Shaping a nanobody against an anti-sigma factor antagonist

How does a binder hold on to a surface where oily side chains lie among charged ones? Burying the oily groups is favorable, but a charge stripped of its water needs a partner, and a loop that covers one kind of residue can hardly avoid the other. That was the problem posed by this site on an anti-sigma factor antagonist from Negativicutes.

The target sequence was: MHYGDKKEKNGSALTLTLIGKLSVLEAKELSKVVDEELSDVNDLTLDLKELTYVSSAGLRVLLTAQNIMDDAGGTMKLLNVSPFIMDVLKLTGFNKFMNIEN

The starting nanobody was: EVQLLESGGGEVQPGGSLRLSCAASGSTFSRGIMSWYRQAPGKQREWVSTIYLDGSTEYAESVKGRFTISRDNAKNTLYLQMSSLRAEDTAVYYCARLRVLGFLGPAWPLYWGQGTLVTVKP

Modelled complex:
């Protein structure tokens, strides 16, 4: 499954649903979306309900997306973060920098 | 455009208290790391306190136990409650919205307010 198949855009609101693992390969694919498709987005949502693993490469792409949205004056949030993924975010300190809604 | 506007400054006697407010416009407040900085006459601007998105806080050693940072997301307002004020707390106080500069890197100011003056009279 490709991340592009799980994109939902409604005006300036974009929702990306991440499924499975966000490892090195998946992070490269997501990075392309982040680099190429956020220019007209005011509200970015990443739905993590089905995300089971995130690598340091994945976390870096999430931070890049956050910085792009911050620089543009828009918003970004993470939805439906599982307890396991939340523990990863807390261990790395990433939860201090991300808007998380469960 | 993000705008930050501080208020609540004024003159106070040593040992007194003040509460500073920072009103934020736009969408960045409730989703941003916020800080207070201060600049005394003839000195460089120095960090005072930070509040993170998980609600955790950090303070400069010179203000620990005397100052409390807080936020009210419903009002888009950042606060600094200052107590036990001393002459060396005299400064222009600025609020700032921060961004993280790299993976797990430091957070640095992206937007600044105009400042509010606090004077602690001898």
């Amino acid at each position: 499954m490709h991340y592009g198949d799980k994109k939902e855009k409604n005006g300036s609101a974009l929702t990306l649903t991440l499924i499975g693992k966000l490892s090195v390969l998946e992070a490269k694919e997501l990075s392309k979306v982040v680099d190429e498709e956020l220019s007209d987005v005011n509200d970015l949502t990443l739905d993590l309900k089905e995300l089971t693993y995130v690598s340091s490469a994945g976390l870096r792409v999430l931070l890049t997306a956050q910085n792009i949205m911050d620089d543009a004056g828009g918003t970004m949030k993470l939805l439906n973060v599982s307890p396991f993924i939340m523990d990863v975010l807390k261990l790395t300190g990433f939860n201090k920098f991300m808007n998380i809604e469960n | 455009e993000v705008q930050l506007l501080e208020s609540g400054g004024g003159e106070v006697q040593p040992g007194g208290s003040l509460r500073l407010s920072c009103a934020a416009s736009g969408s960045t407040f409730s989703r941003g790391i916020m800080s207070w900085y201060r600049q005394a006459p003839g000195k460089q601007r120095e960090w005072v306190s930070t509040i993170y998105l998980d609600g955790s806080t950090e303070y400069a050693e010179s203000v620990k136990g005397r100052f409390t940072i807080s936020r009210d997301n419903a009002k888009n307002t950042l606060y600094l409650q200052m107590s036990s004020l001393r002459a060396e707390d005299t400064a222009v106080y600025y609020c700032a919205r921060l961004r993280v500069l790299g993976f797990l890197g430091p957070a640095w100011p992206l937007y600044w307010g105009q400042g509010t003056l606090v004077t602690v009279k001898p």

Residues are numbered sequentially along each chain, without an antibody numbering scheme. Nothing here was measured: the structures were predicted by computer, and the outcomes came from scoring their interfaces.

In the starting model, the binder's I33 in CDR1 and its Y52, L53 and D54 in CDR2 gathered around target K96 and F97. From CDR3, R97 and R99 paired with target D70 and D71, while V100 and F103 lay against target F97 and F94, respectively. In each round, a script mutated the best design so far, the incumbent, which stayed in place unless the variant scored above it.

The first round changed S to Y at position 27 and I to M at position 33, both in CDR1, and scored below the starting design. S27 had made no steady contact, whereas I33 had rested on target F97. The variant could not be placed with confidence. A flexible methionine may have suited that ring less well than a branched isoleucine, but the tyrosine could also have been responsible.

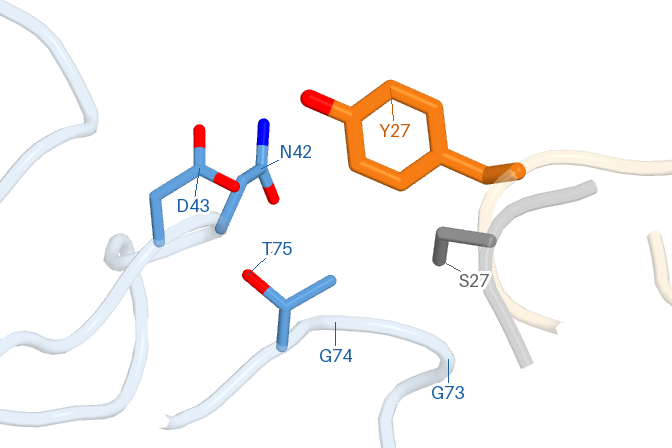
S to Y at position 27 is overlaid on the earlier pose near target N42, D43 and G73 to T75, with the old side chain gray, the new one orange and the target blue. Only one of the repeated predictions is pictured each time, with dashes for its possible hydrogen bonds; the text goes by what most predictions agree on, which may be fewer bonds.

Round two paired S to D at position 56 in CDR2 with F to Y at position 103 in CDR3, and it too scored below the incumbent. S56 had grazed target K96, and F103 had lain against L59, R60 and F94. No reliable pose emerged, so the effects of the added charge and the added hydroxyl could not be separated.

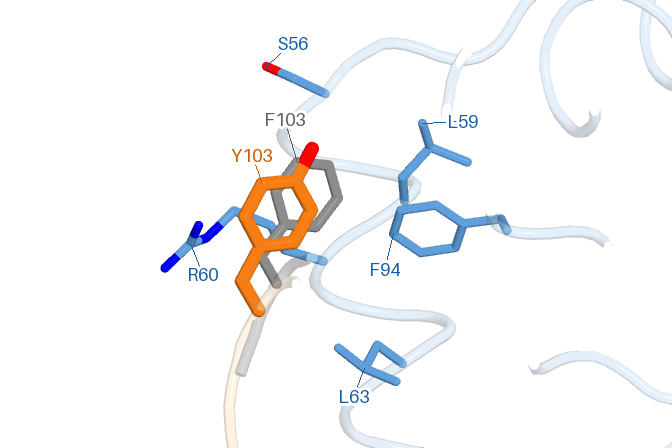
F to Y at position 103 is shown with target L59, R60, L63 and F94.

With D to Y at position 54 and R to N at position 97, round three scored far below the incumbent. D54 had sat against target K96, and R97 had formed a salt bridge with target D70. The new pose was uncertain, but a short, neutral asparagine cannot form that ion pair, which offered one plausible explanation.

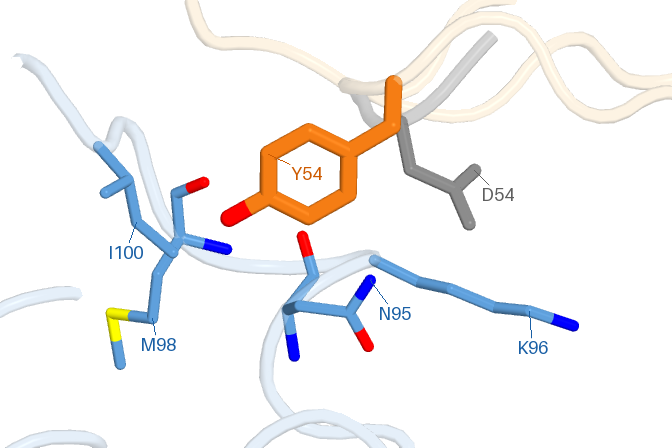
D to Y at position 54 is overlaid on the earlier pose beside target N95, K96 and M98.

Round four changed Y to W at position 52 and F to Y at position 103, and scored above the incumbent. The tryptophan kept the tyrosine's contact with target K96 but gave up F97; Y103 kept target R60 and F94 but gave up L59. A broad indole can cover a lysine's hydrocarbon stem, and a hydroxyl can suit the edge of an oily patch, so either might have helped. Both mutations were carried forward.

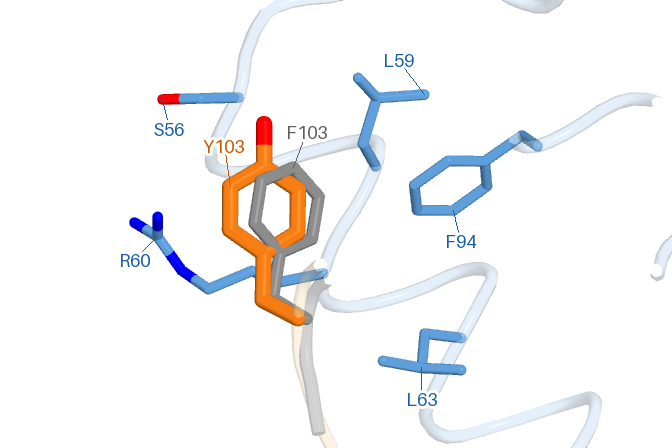
F to Y at position 103 appears among target L59, R60, L63 and F94.

Next came D to Q at position 54 and R to H at position 99, which scored far below the new incumbent. D54 had touched target K96, while R99 had lain along N67 and paired with D71. The prediction settled on no trustworthy arrangement. Histidine is shorter than arginine and mostly neutral, so each mutation probably removed a charge that complemented the target.

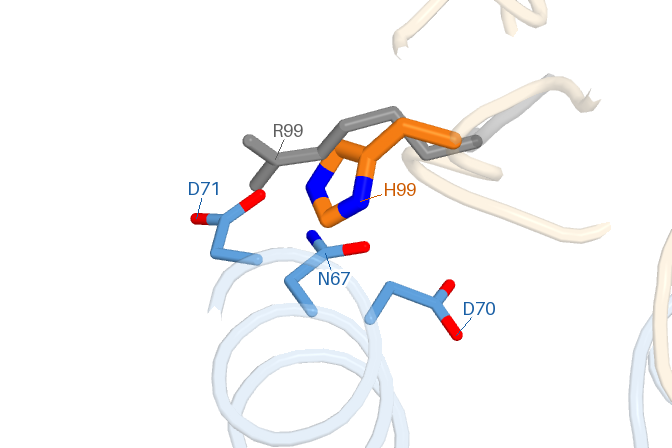
R to H at position 99 is overlaid on the earlier pose with target N67, D70 and D71.

Round six made a single mutation, S to Y at position 30, and scored about level with the incumbent. Neither side chain at this CDR1 position held a steady contact. Nearby, binder S27 gained a hydrogen bond to the backbone of target G73, with no evident benefit, and the tyrosine was not kept.

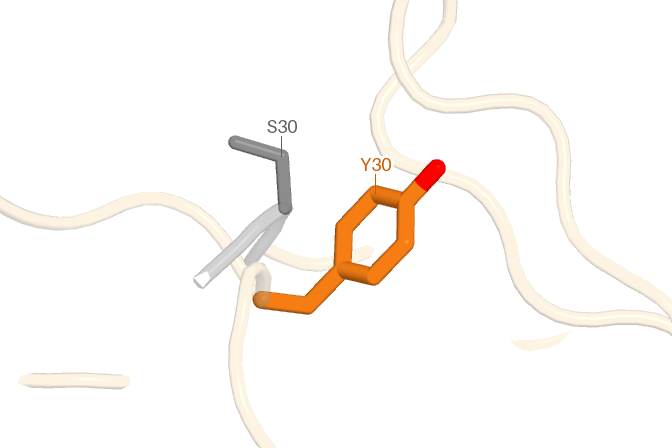
S to Y at position 30 is shown with the old binder overlaid on the new pose and no target residue in range.

In round seven, T to H at position 28 and R to L at position 31 left the score essentially unchanged. T28 had touched target G74 and T75, whereas H28 hydrogen-bonded to N42 and D43. L31 lost the arginine's glancing contact with target N99 and E101, and binder L53, V100 and Y103 each shed a contact. Gains and losses may have cancelled, and the incumbent stayed.

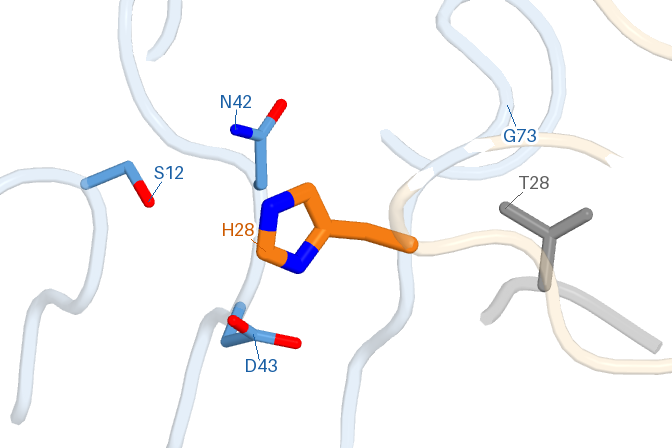
T to H at position 28 is shown near target N42, D43 and G73, with the old binder overlaid on the new pose.

Round eight changed L to N at position 101 and A to L at position 107, both in CDR3, and scored above the incumbent. Neither position steadily touched the target, before or after. Elsewhere, however, Y103 gained a hydrogen bond to the backbone of target T92, R99 settled against D71, and L53 traded side contact with K96 for N99. Binder V100 lost its contact with target L63 and its backbone hydrogen bond to N67. The pair may have acted indirectly, by altering the loop's shape, and both mutations were retained.

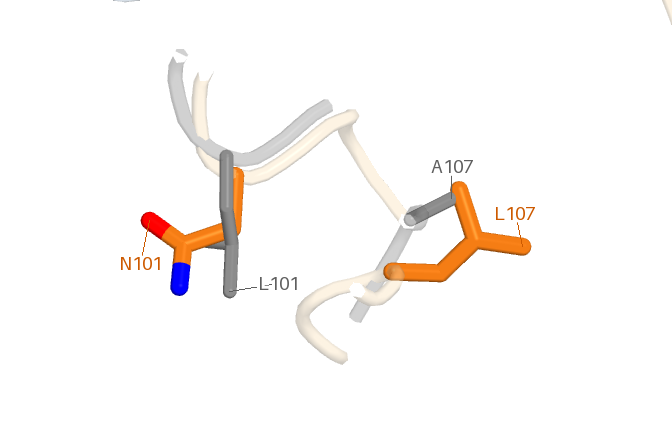
L to N at position 101 and A to L at position 107 are shown with no target residue close enough to draw.

I to R at position 33 and R to H at position 99 together scored far below the incumbent in round nine. I33 had covered target F97, and R99 had spanned N67, D70 and D71. Without a dependable pose, the explanation remained an inference: one mutation brought a charge to a hydrophobic contact, and the other probably broke the salt bridge to D71.

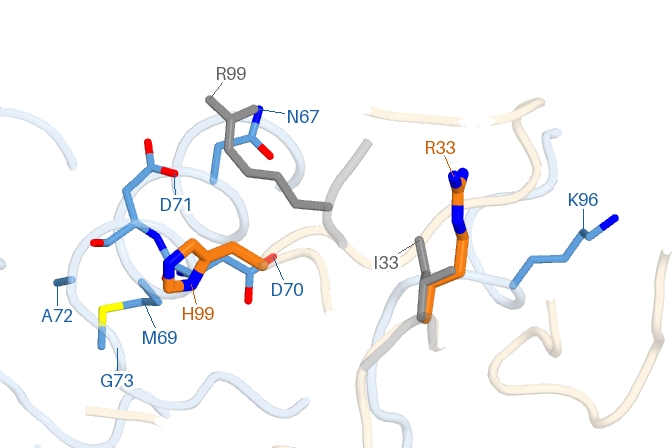
R to H at position 99 and I to R at position 33 are overlaid on the earlier pose near target N67, D70, D71 and K96.

Round ten changed only R to I at position 97, and the design scored far below the incumbent. The arginine had paired with D70 on a target helix, and with isoleucine the binder could no longer be confidently positioned. Here the loss belonged to one mutation. As with asparagine in round three, it suggested that this position needed reach and positive charge.

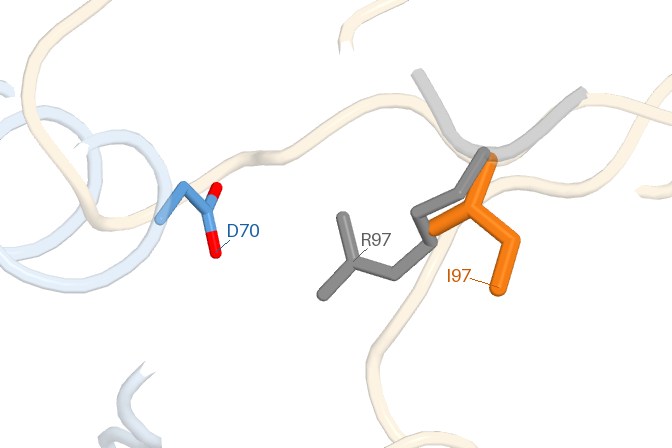
R to I at position 97 is overlaid on the earlier pose opposite target D70.

Round eleven combined D to T at position 54 with Y back to F at position 103, and scored far below the incumbent. T54 still touched target K96, though without a negative charge. F103 kept target F94 and added R60 and L63, but had no hydroxyl to offer the backbone of T92. The extra packing apparently did not make up for the lost hydrogen bond, the lost charge, or both.

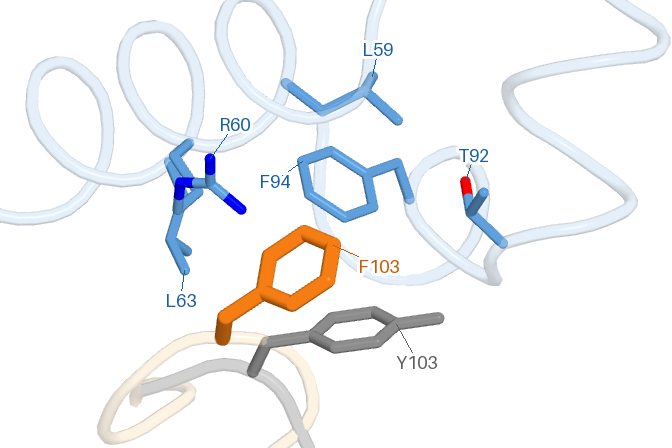
Y to F at position 103 is shown with target R60, L63, T92 and F94.

A lone mutation in CDR2, L to D at position 53, scored far below the incumbent in round twelve. The leucine had nestled against target F97, M98 and N99 while its backbone hydrogen-bonded to that of K96. The variant's placement was unreliable. Burying a carboxylate beside phenylalanine and methionine would be costly, and that was the likely trouble.

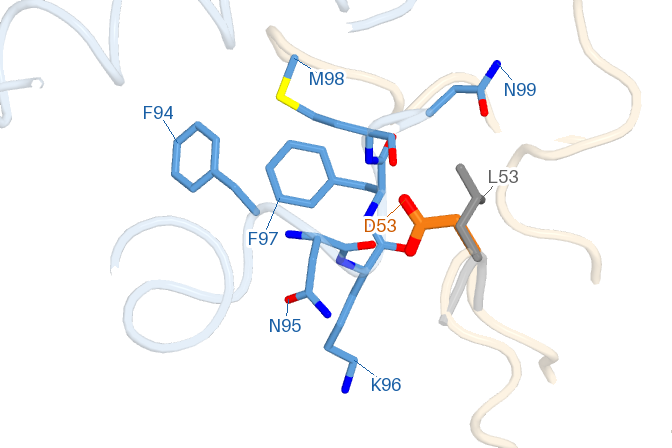
L to D at position 53 is overlaid on the earlier pose along target F94 to N99.

Round thirteen changed L to S at position 53 and D to S at position 54, and also scored far below the incumbent. Both serines made backbone hydrogen bonds with target K96, S53 bonded to the backbone of F97, and binder R31 gained a salt bridge with E101. Yet position 53 no longer reached target M98 or N99, and position 54 had lost its charge. More hydrogen bonds seemed a poor exchange for what the original pair supplied.

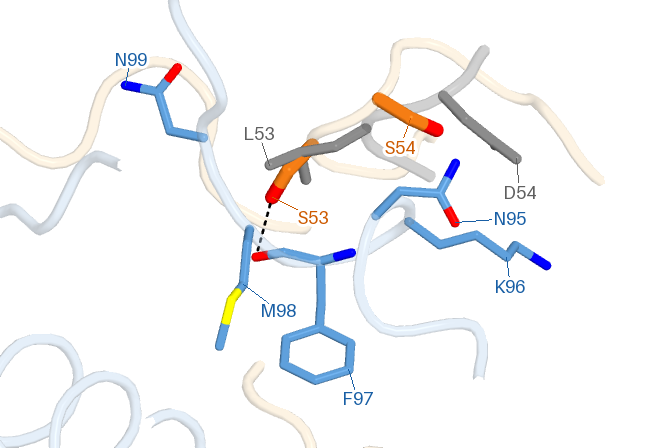
L to S at position 53 and D to S at position 54 appear beside target N95 to N99.

In round fourteen, L to H at position 53 came with V to I at position 100, and the score fell far below the incumbent's. Both original residues had pressed on target F97, and no credible pose was found for their replacements. A polar ring may have been a poor substitute for leucine, or the larger isoleucine may have crowded the site.

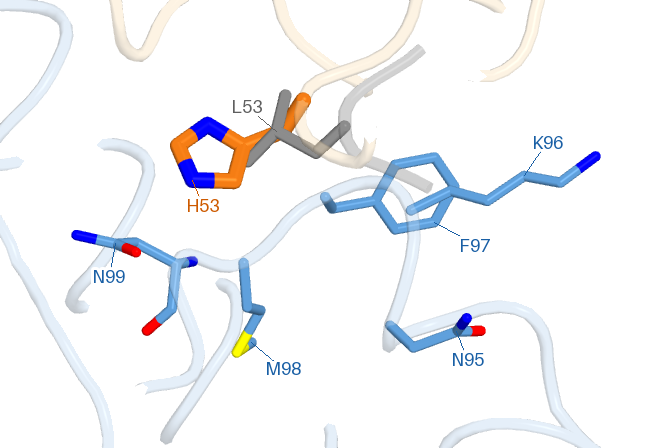
L to H at position 53 is shown with target K96, F97, M98 and N99.

Round fifteen changed L to V at position 98 and scored above the incumbent. Neither residue made steady contact with the target, but over in CDR1, R31 gained a salt bridge with target E101, along with packing and a backbone hydrogen bond to N99. Sitting between binder R97 and R99, the smaller, branched valine may have adjusted how the nanobody was seated, though the contacts did not show how. It was carried forward.

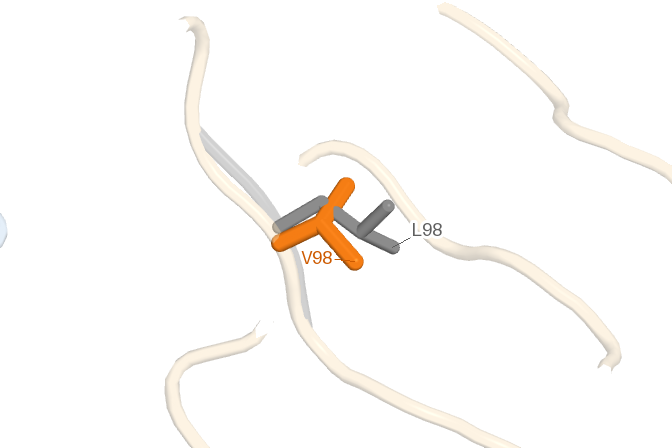
L to V at position 98 is shown with no target residue near enough to include.

Y to R at position 103 and L to Y at position 110 followed in round sixteen, scoring far below the incumbent. Locally, little was lost: R103 still bonded to the backbone of target T92 and touched F94, and Y110 met D70 as the leucine had. However, R97 lost its salt bridge with target D70, R99 its packing against D71, and R31 its hydrogen bond to N99. Perhaps the bulkier tyrosine displaced R97, though neither mutation was tested alone.

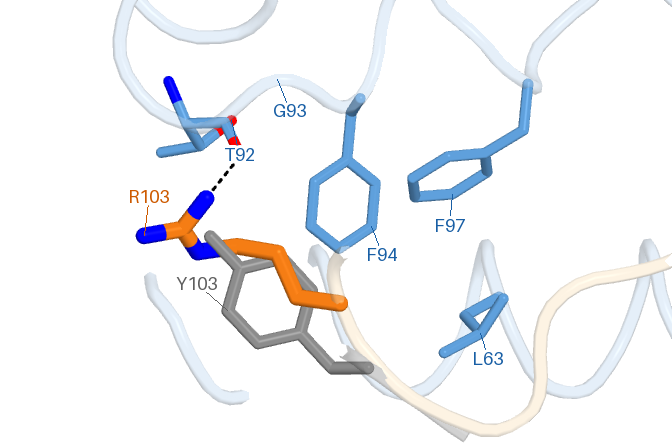
Y to R at position 103 appears with target L63, T92, F94 and F97.

Round seventeen changed V to G at position 100 and G to L at position 102, and scored far below the incumbent. G102 had only brushed target L63 and N67, whereas L102 reached F94 and F97. But G100 scarcely met the F97 ring that valine had covered, binder I33 lost that ring too, and Y103 lost its bond to T92. Moving the bulk along CDR3 seemed to disturb more than it supplied.

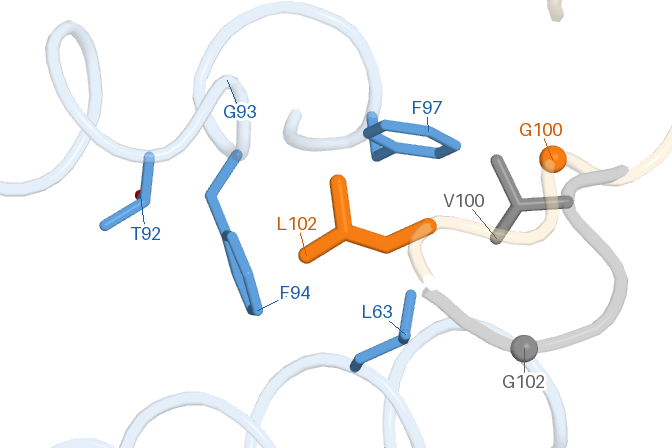
G to L at position 102 and V to G at position 100 are shown near target T92, F94 and F97, with the old binder overlaid on the new pose.

With L to I at position 53 and D to K at position 54, round eighteen scored far below the incumbent. L53 had stretched across target K96 to N99, with D54 against K96. The resulting pose was too uncertain to interpret. One lysine facing another could have been repelled, and isoleucine, branching nearer the backbone, may not have fitted where leucine did.

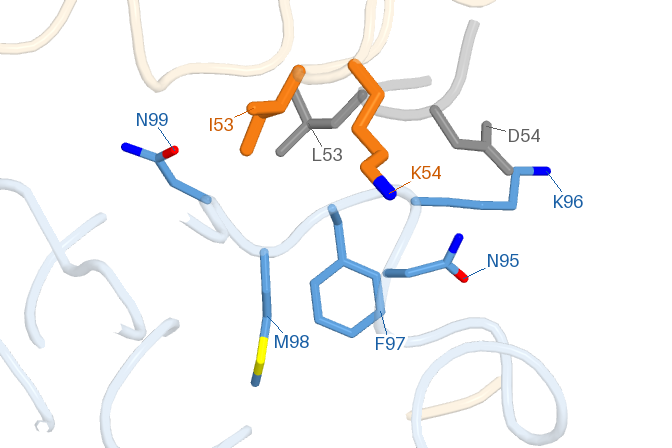
L to I at position 53 and D to K at position 54 are shown along target N95 to N99.

Round nineteen changed W back to Y at position 52 and G to R at position 102, and scored below the incumbent. Y52 touched both K96 and F97 of the target again, while R102 only skimmed L63. Binder D54 gained a hydrogen bond to target N95 and V100 a contact with L63, but R31 lost its salt bridge with E101 and L53 its packing against K96. These mixed changes did not single out a cause.

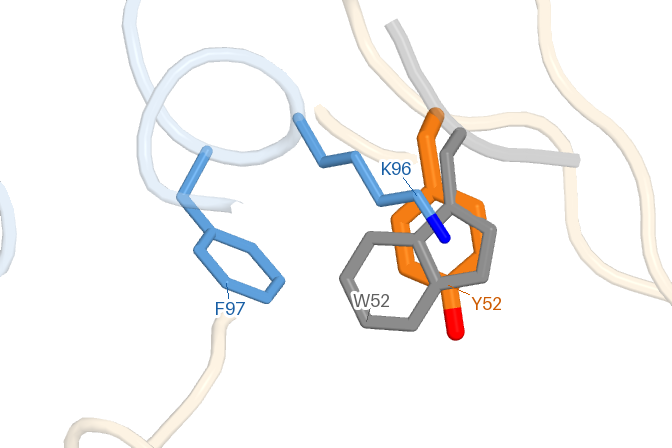
W to Y at position 52 is shown beside target K96 and F97.

The best design overall was therefore the one from round fifteen: EVQLLESGGGEVQPGGSLRLSCAASGSTFSRGIMSWYRQAPGKQREWVSTIWLDGSTEYAESVKGRFTISRDNAKNTLYLQMSSLRAEDTAVYYCARVRVNGYLGPLWPLYWGQGTLVTVKP

It carried Y to W at position 52, L to V at position 98, L to N at position 101, F to Y at position 103 and A to L at position 107. It scored far above the starting design, and its interface was predicted with moderate confidence.

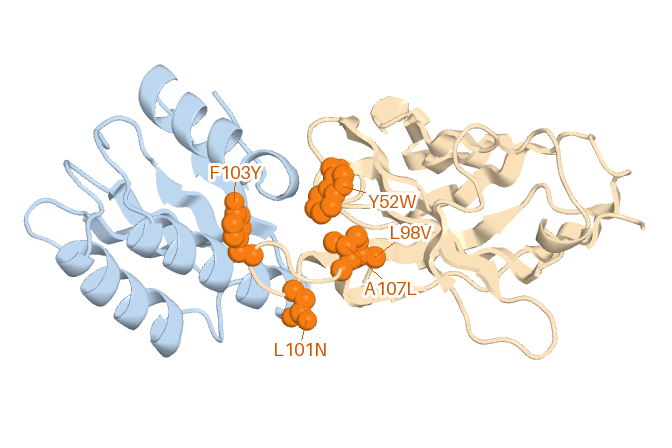
The whole final complex is shown with the target pale blue, the binder pale orange and the side chains that differ from the start as orange spheres.

So what did this target want? The predictions favored hydrophobic cover for target F97, supplied by binder I33, L53 and V100, with the backbone of L53 bonded to that of K96. They favored tryptophan at 52 and aspartate at 54 against target K96, and tyrosine at 103 to touch F94 while bonding to T92, although those three positions were only ever changed alongside others. They also favored long, positive side chains facing the target's acids: R97 for D70, R99 for D71 and, less certainly, R31 for E101, where target K77 placed a like charge close by.

The clearest things to avoid were a negative charge at position 53 and the loss of arginine at 97. Every variant that replaced I33, L53, D54, R99 or V100 also scored lower, even when it added hydrogen bonds. Much of the room for improvement lay in CDR3 positions with no steady target contact, where valine at 98, and asparagine at 101 together with leucine at 107, appeared to help other residues make their predicted contacts.